Biochemist: What surface does this minibinder cover on its target, diadenosine tetraphosphate (Ap4A) hydrolase from Betaproteobacteria?

The target sequence: MNIRVCPLCEADGGLLVFRNEELRIIQASEAGFPAFYRVVWNRHVAEFSELSPAEREVCMNAVVVVEQVLHAELQPTKINLAALGNMVAHLHWHVIARFDWDSHFPAPVWAAPQRPAEADRLAALAARCLQVNRRIAQTMAL

The 83-residue starting binder: SEEDVRQLKQMLREFIKQLESLIKEVKAQGNDEDIRKLVEKGEKLLAEIKDMLAKGHTDVAKLIRALENISKVIQEARAIKNR

This is the structural model for those sequences.
């Protein structure tokens, strides 16, 4: 009997932006990074290679939609893509808009901060993420 | 819009949970001045945000300000935790 609880099986994993039968897109609650998204595969699999070729295409098409909406709405310096899983093994792809002024640039968001958070800029990003969320949901529903 | 308010309130509730957990962790580290100041600031902010959410009729600008205030205190708490 498996008594481990997977937080991504038990809950959405953040603010739900879009869901279908295969996957969901959530906005993470990450201090200092309002434009921090995850594409979560609904079924519990640990590694990306456990998806079929067709399922991998569905997953990566969603990642691309999030990336493209983030680019169009926020004009970030760069998008970071990562599938780590050391803390939560359930397959999910991080899609993170990065700015050369953010507290960690050019280091990953999981590294040590390199500069203070820019409160006014972060507030402006948080407001624009409301539109990012609408546009992701609209694009995914087509 | 109403959907914008709903989304911001949900994110605030998640940040509340994160800060509550961090305050517990920071308290467990000791009771020096930095810890006491962070805990006092964090507990005051949590009470203010919870009161704001309970009262309803909160506009987008107020919710965004609350999000950034709690985000900043979360980062301060993480800095103390990781000393």
């Amino acid at each position: 009997m498996n008594i481990r609880v997977c937080p991504l099986c038990e809950a959405d994993g953040g603010l739900l932006v879009f869901r279908n039968e295969e996957l969901r897109i959530i906005q993470a609650s990450e201090a200092g990074f309002p434009a921090f998204y995850r594409v979560v595969w609904n079924r519990h699999v640990a590694e990306f290679s456990e998806l079929s070729p067709a399922e991998r295409e569905v997953c990566m098409n969603a990642v691309v939609v999030v990336e493209q909406v983030l680019h169009a709405e926020l004009q970030p310096t760069k998008i970071n893509l990562a599938a780590l899983g050391n803390m939560v093994a359930h397959l999910h792809w991080h899609v993170i808009a990065r700015f050369d002024w953010d507290s960690h640039f050019p280091a990953p968001v999981w590294a040590a901060p390199q500069r203070p958070a820019e409160a006014d800029r972060l507030a402006a990003l948080a407001a624009r993420c409301l539109q990012v969320n609408r546009r992701i949901a609209q694009t995914m529903a087509l | 819009s109403e959907e914008d308010v709903r989304q911001l309130k949900q994110m605030l509730r998640e940040f509340i949970k994160q800060l509550e957990s961090l305050i517990k962790e920071v308290k467990a580290q000791g009771n020096d001045e930095d810890i006491r100041k962070l805990v006092e600031k964090g507990e005051k902010l949590l009470a203010e945000i919870k009161d704001m959410l309970a009262k309803g009729h909160t506009d987008v600008a107020k919710l965004i300000r609350a999000l950034e205030n709690i985000s900043k205190v979360i980062q301060e708490a993480r800095a103390i935790k990781n000393r």

Structural biologist: A patch of strand, loop and helix. Binder helix 1 lies across target Leu15, Ser29 and Leu130, while helix 3 covers the loop at Ala31 and the helix around Leu122. All the structures and binding effects we discuss are computed, not measured. Each step is compared with the reference, the best design so far.

Biochemist: What's the verdict on Ser71His?

Structural biologist: Unfavourable, with much weaker predicted binding. In helix 3, Ser71 touches target Ala31 and hydrogen-bonds to the Gly32 backbone. With histidine, no reliable pose emerges; the ring may be too large to sit so near the loop.

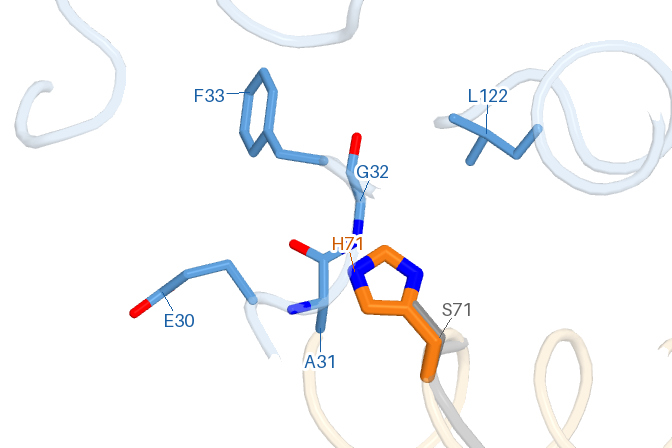
Ser71His overlaid on the reference pose, with the old side chain gray, the new one orange, and target residues including Ala31 and Gly32 blue. Each close-up shows one of several predicted models, with close polar atoms joined by dashes; a bond that most other predictions lack is treated as absent in the text.

Biochemist: With Asp4Glu+Leu38Val, does the binder become less sticky?

Structural biologist: Yes, far less in the prediction, and its placement is uncertain. Asp4, in helix 1, normally meets target Leu130 and forms a salt bridge with Arg134. Leu38, in helix 2, has no steady target contact. A longer acid could misalign the bridge, or valine could weaken its helix.

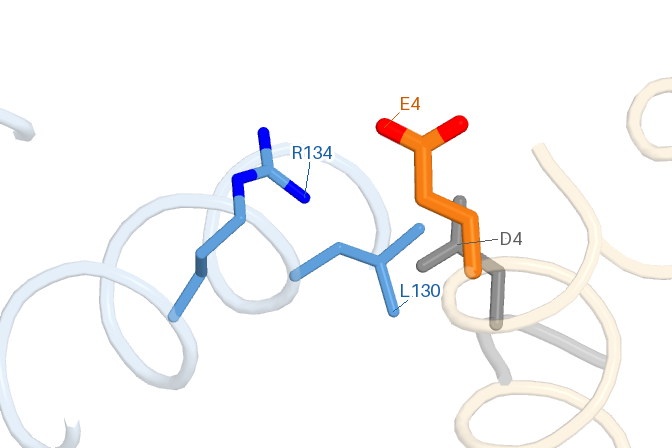
Asp4Glu beside target Leu130 and Arg134.

Biochemist: True or false: Ile74Lys+Arg78Leu would cost some binding.

Structural biologist: True, a large loss is predicted. On helix 3, Ile74 rests against target Ala31, while Arg78 only grazes Glu30 and Ala31. The variant has no dependable pose. A charge against alanine's methyl group may be costly, but neither replacement is tested alone.

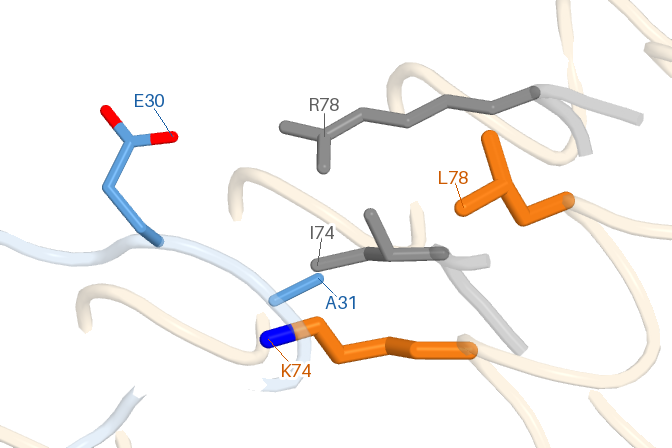
Ile74Lys+Arg78Leu near target Glu30 and Ala31.

Biochemist: How does Gln18Leu fare?

Structural biologist: Unfavourably: modelled binding is much weaker. Gln18, in helix 1, hydrogen-bonds to the backbone of target Ser29. Leucine's side chain cannot do that, which may be why the binder finds no convincing position.

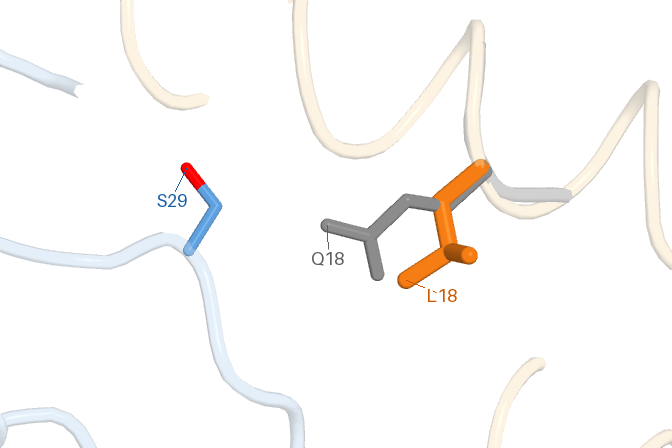
Gln18Leu overlaid on the reference pose, beside target Ser29.

Biochemist: Is the Gln75Ser variant less sticky?

Structural biologist: Yes, it is predicted to be far less sticky. Gln75, in helix 3, lies against target Ala31 and hydrogen-bonds to its backbone. Serine may be too short to reach, though there is no trustworthy pose to inspect.

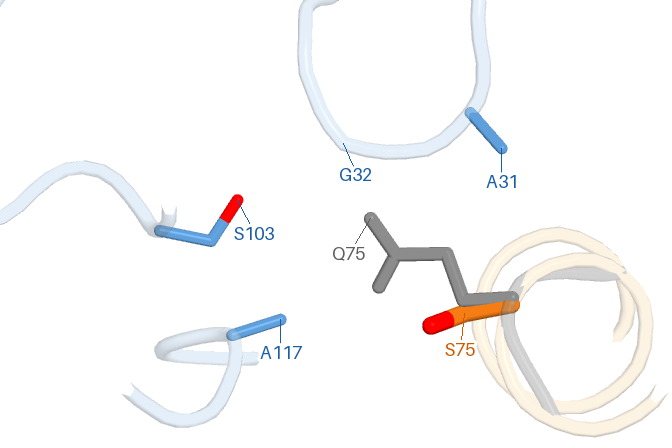
Gln75Ser overlaid on the reference pose, near target Ala31 and Ser103.

Biochemist: True or false: Gln7Glu would weaken binding.

Structural biologist: True, computed binding falls sharply, leaving no clear pose. Gln7, in helix 1, touches target Leu15 and hydrogen-bonds to Asn133. Glutamate has a similar shape, but cannot donate a hydrogen bond and puts charge beside a leucine; either could matter.

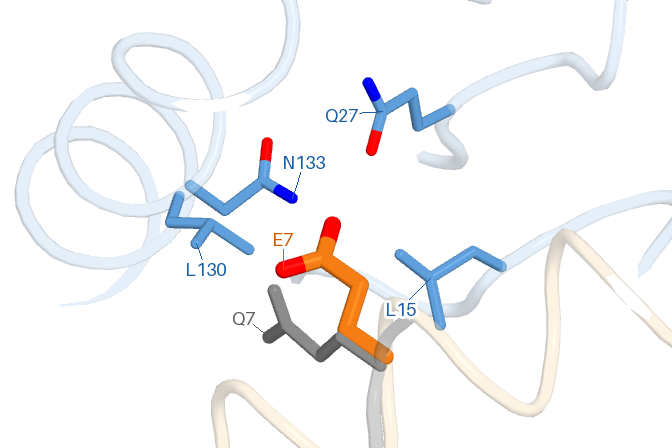
Gln7Glu overlaid on the reference pose, near target Leu15, Gln27 and Asn133.

Biochemist: What's the verdict on Lys72Val?

Structural biologist: Favourable: predicted binding improves. Lys72, in helix 3, has no lasting target contact, whereas valine nestles against target Ala117 and Ala119. A compact nonpolar group plausibly suits those methyl groups. Binder Arg65 also gains a salt bridge with target Asp120, and Gln75 a hydrogen bond to target Ser103. This becomes the reference.

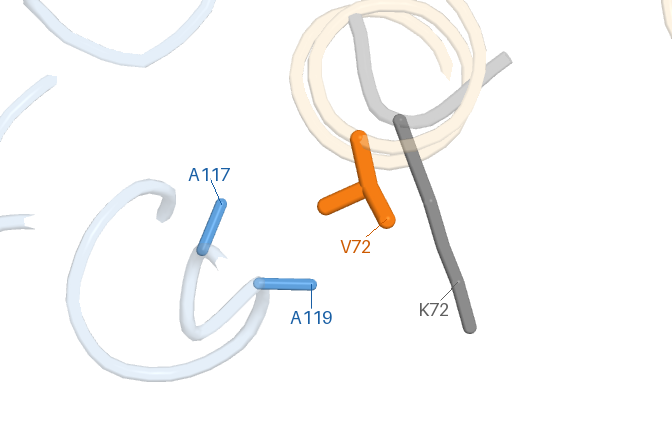
Lys72Val beside target Ala117 and Ala119.

Biochemist: On that background, does Gln7Glu make the binder less sticky?

Structural biologist: Yes, again far less by prediction, with no reliable placement. Val72 apparently cannot compensate for disturbing glutamine's contacts with target Leu15 and Asn133.

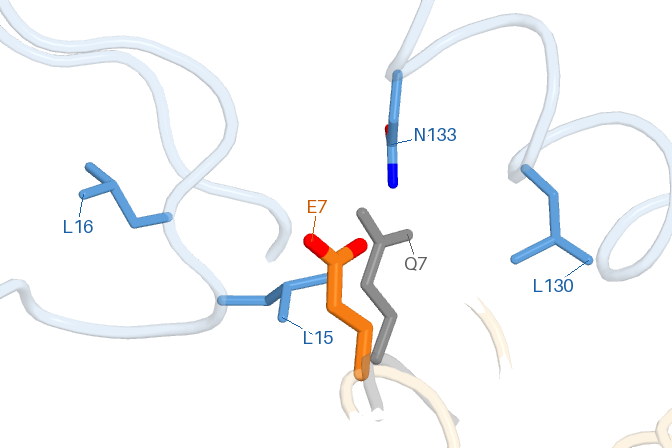
Gln7Glu overlaid on the reference pose, near target Leu15, Leu16 and Asn133.

Biochemist: True or false: Ile64Trp would cost binding.

Structural biologist: True, the expected loss is large. Ile64, in helix 3, fits against target Ala123 and Ala127. Tryptophan leaves the pose unresolved. Alanines let helices approach closely, so there is probably little room for its rings.

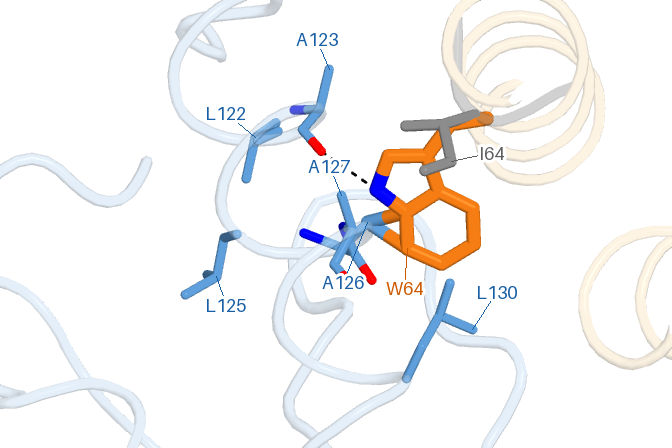
Ile64Trp near target Ala123, Ala126 and Ala127.

Biochemist: How does Gln7Met+Met11Val come out?

Structural biologist: Unfavourably, with far weaker predicted binding and a different pose. In the reference, both helix 1 residues touch target Leu15, with Gln7 also reaching Asn133 and Met11 reaching Gln27. Now Met7 meets target Leu8, Arg38, Val88 and His92, while Val11 meets target Pro7 and Ala11. The original pair may help position the helix, but their effects can't be separated.

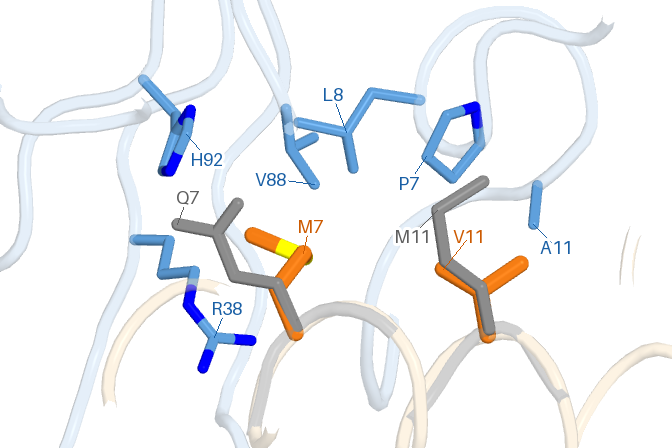
Gln7Met+Met11Val, with the old binder overlaid on the new pose, near target Pro7, Leu8, Ala11, Arg38, Val88 and His92.

Biochemist: Does Gln18Arg reduce stickiness?

Structural biologist: Yes, greatly, in the model. Arginine keeps the hydrogen bond to target Ser29's backbone and adds packing there, but binder Ser71 loses its bond to target Gly32. Those contacts hardly explain so large a drop. Taken with leucine, it suggests a preference for a neutral polar side chain.

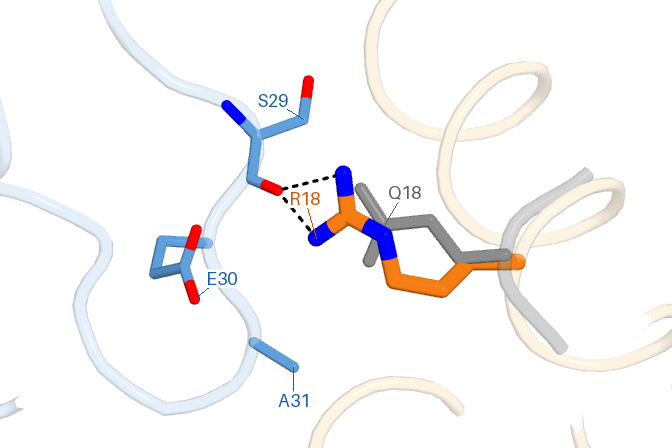
Gln18Arg beside target Ser29, Glu30 and Ala31.

Biochemist: True or false: Glu14Leu+His57Glu would cost binding.

Structural biologist: False; it gains predicted binding. In helix 1, Glu14 touches target Ser29, and leucine reaches target Gly14 too. Binder position 57, in a loop, has no steady target contact either way. Met11 adds packing against target Ala28 and Ser29, and Gln18 another hydrogen bond to Ser29. However, Val72 leaves target Ala119, and Gln75 loses both hydrogen bonds. Better helix 1 packing may explain the gain, though neither replacement is isolated. Both enter the reference.

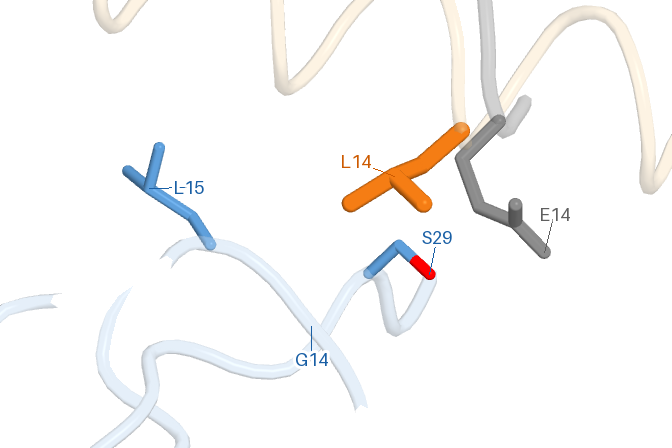
Glu14Leu beside target Gly14, Leu15 and Ser29.

Biochemist: Your verdict on Leu8Phe+Glu68Trp?

Structural biologist: Unfavourable, with much weaker computed binding. In helix 1, Phe8 keeps leucine's contact with target Leu130 and adds Ala126. In helix 3, Trp68 keeps glutamate's contacts with target Ala119 and Leu122 and adds Ala117. Despite further gains elsewhere, binder Met11 loses target Ala28, and Leu14 loses target Ser29. The extra bulk may strain the fit, but the contacts don't settle it.

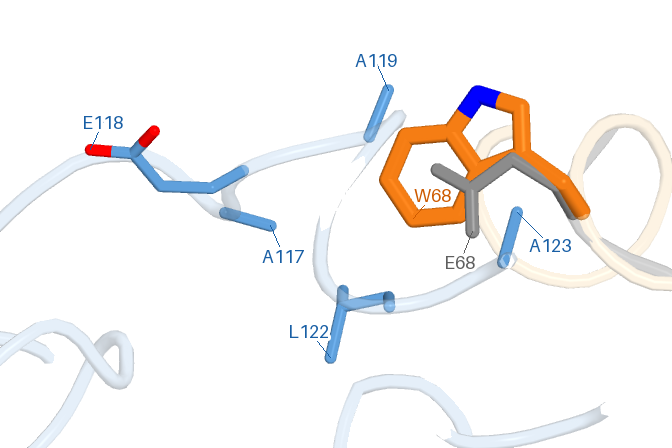
Glu68Trp near target Ala117, Ala119 and Leu122.

Biochemist: Is the binder less sticky with Asp4Phe+Gln75Arg?

Structural biologist: Yes, far less by prediction, with no credible pose. Phenylalanine cannot keep Asp4's salt bridge to target Arg134, and arginine may fit poorly where Gln75 touches target Ala31. Either could be responsible.

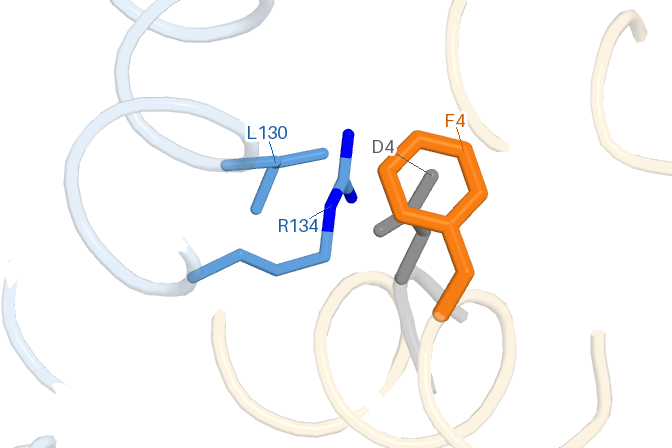
Asp4Phe beside target Leu130 and Arg134.

Biochemist: True or false: Gln75Tyr would lose some binding.

Structural biologist: True, modelled binding declines. Tyrosine leaves target Ala31 to lie against Ser103 and Pro113 and hydrogen-bond to the Arg115 backbone. Those new contacts apparently don't make up for the old one.

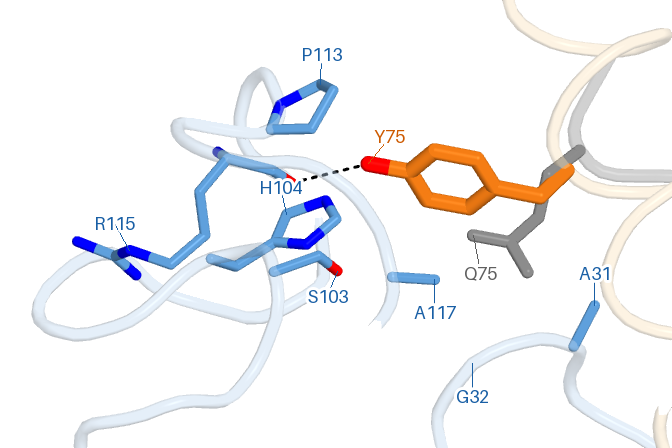
Gln75Tyr near target Ala31, Ser103, Pro113 and Arg115.

Biochemist: What's the verdict on Met11Asn+Gln75Val?

Structural biologist: Unfavourable, with weaker predicted binding. Asn11 trades methionine's packing across target Leu15, Gln27, Ala28 and Ser29 for a hydrogen bond to Ser29. Position 75 moves from target Ala31 to Pro113 and Ala117. Helix 3 gains some packing, but binder Asp4, Gln7 and Leu8 lose their respective links to target Arg134, Asn133 and Leu130. Together, the replacements seem to loosen helix 1's hold.

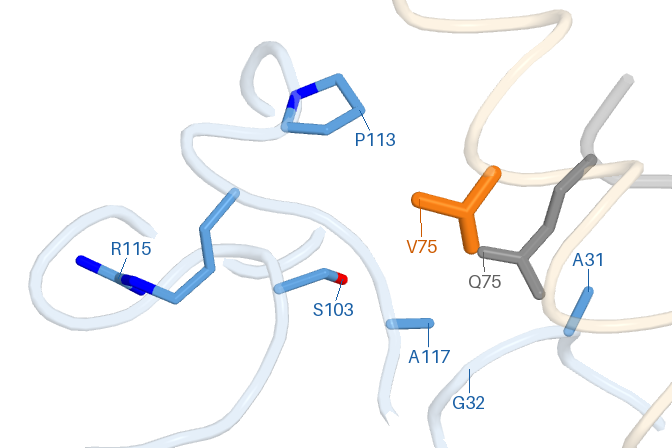
Gln75Val near target Ala31, Pro113 and Ala117.

Biochemist: Does Gln75Phe make it less sticky?

Structural biologist: Yes, less sticky in the prediction. The ring touches target Ser103, Pro113, Pro116 and Ala117 but, like tyrosine, gives up Ala31. Glutamine's fit against that loop may matter more than broader contact nearby.

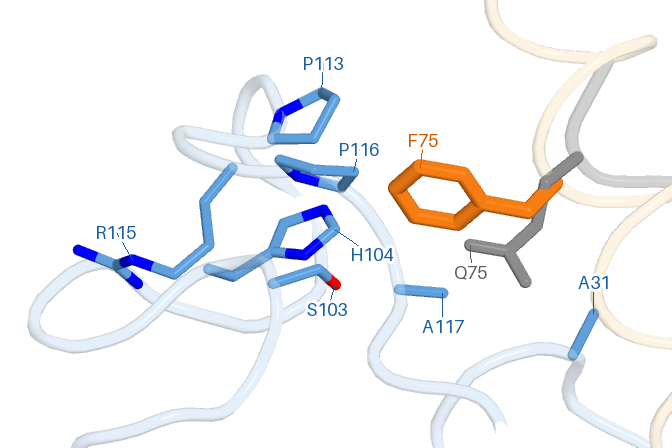
Gln75Phe near target Ala31, Ser103, Pro113, Pro116 and Ala117.

Biochemist: True or false: Glu68Ala would cost binding.

Structural biologist: False; predicted binding improves. Alanine retains contact with target Ala119 and Leu122 and adds Ala123. Binder Val72 now meets both target Ala117 and Ala119, and Gln75 regains its bond to target Ala31's backbone. A small, uncharged, helix-friendly residue probably lets helix 3 settle against this nonpolar patch. The replacement is kept.

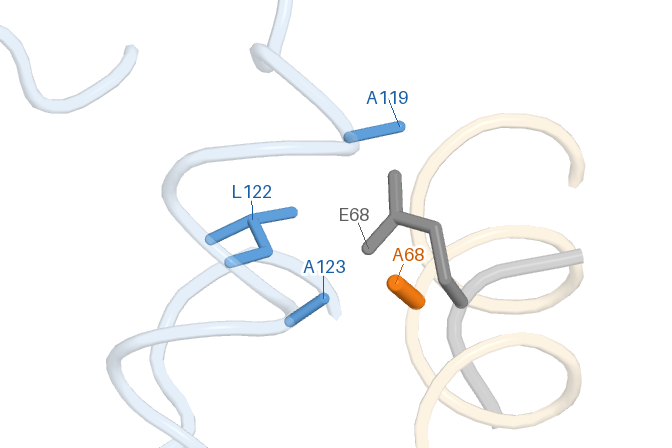
Glu68Ala beside target Ala119, Leu122 and Ala123.

Biochemist: Which design ranks best overall?

Structural biologist: The one carrying Glu14Leu+His57Glu+Glu68Ala+Lys72Val. It is predicted to bind far better than the start, with a confidently modelled interface.

Its sequence: SEEDVRQLKQMLRLFIKQLESLIKEVKAQGNDEDIRKLVEKGEKLLAEIKDMLAKGETDVAKLIRALANISVVIQEARAIKNR

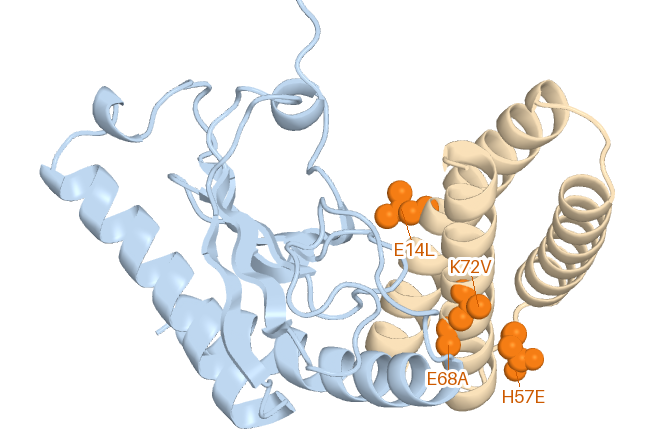
The whole final complex, with the target pale blue, the binder pale orange, and side chains that differ from the start as orange spheres.

Biochemist: So what does this target want from a binder?

Structural biologist: The predictions favour close nonpolar packing bordered by specific polar contacts. On helix 1, that means Leu8 against target Leu130, Met11 across target Leu15 and Gln27 through Ser29, and probably Leu14 beside Ser29. Around them, Asp4 pairs with target Arg134, and neutral Gln7 and Gln18 hydrogen-bond to target Asn133 and Ser29.

On helix 3, they favour Ile64, Ala68 and Val72 against the target's alanine-rich stretch from Ala117 to Ala127, with small Ser71, Ile74 and Gln75 around target Ala31. Binder Arg65 and Arg78 add salt bridges to target Asp120 and Glu30.

They disfavour charge at binder positions 7 and 18, exchanging Gln75, and rings at 64, 71 and possibly 68. On this surface, a side chain that touches more of the target is not necessarily predicted to bind it better.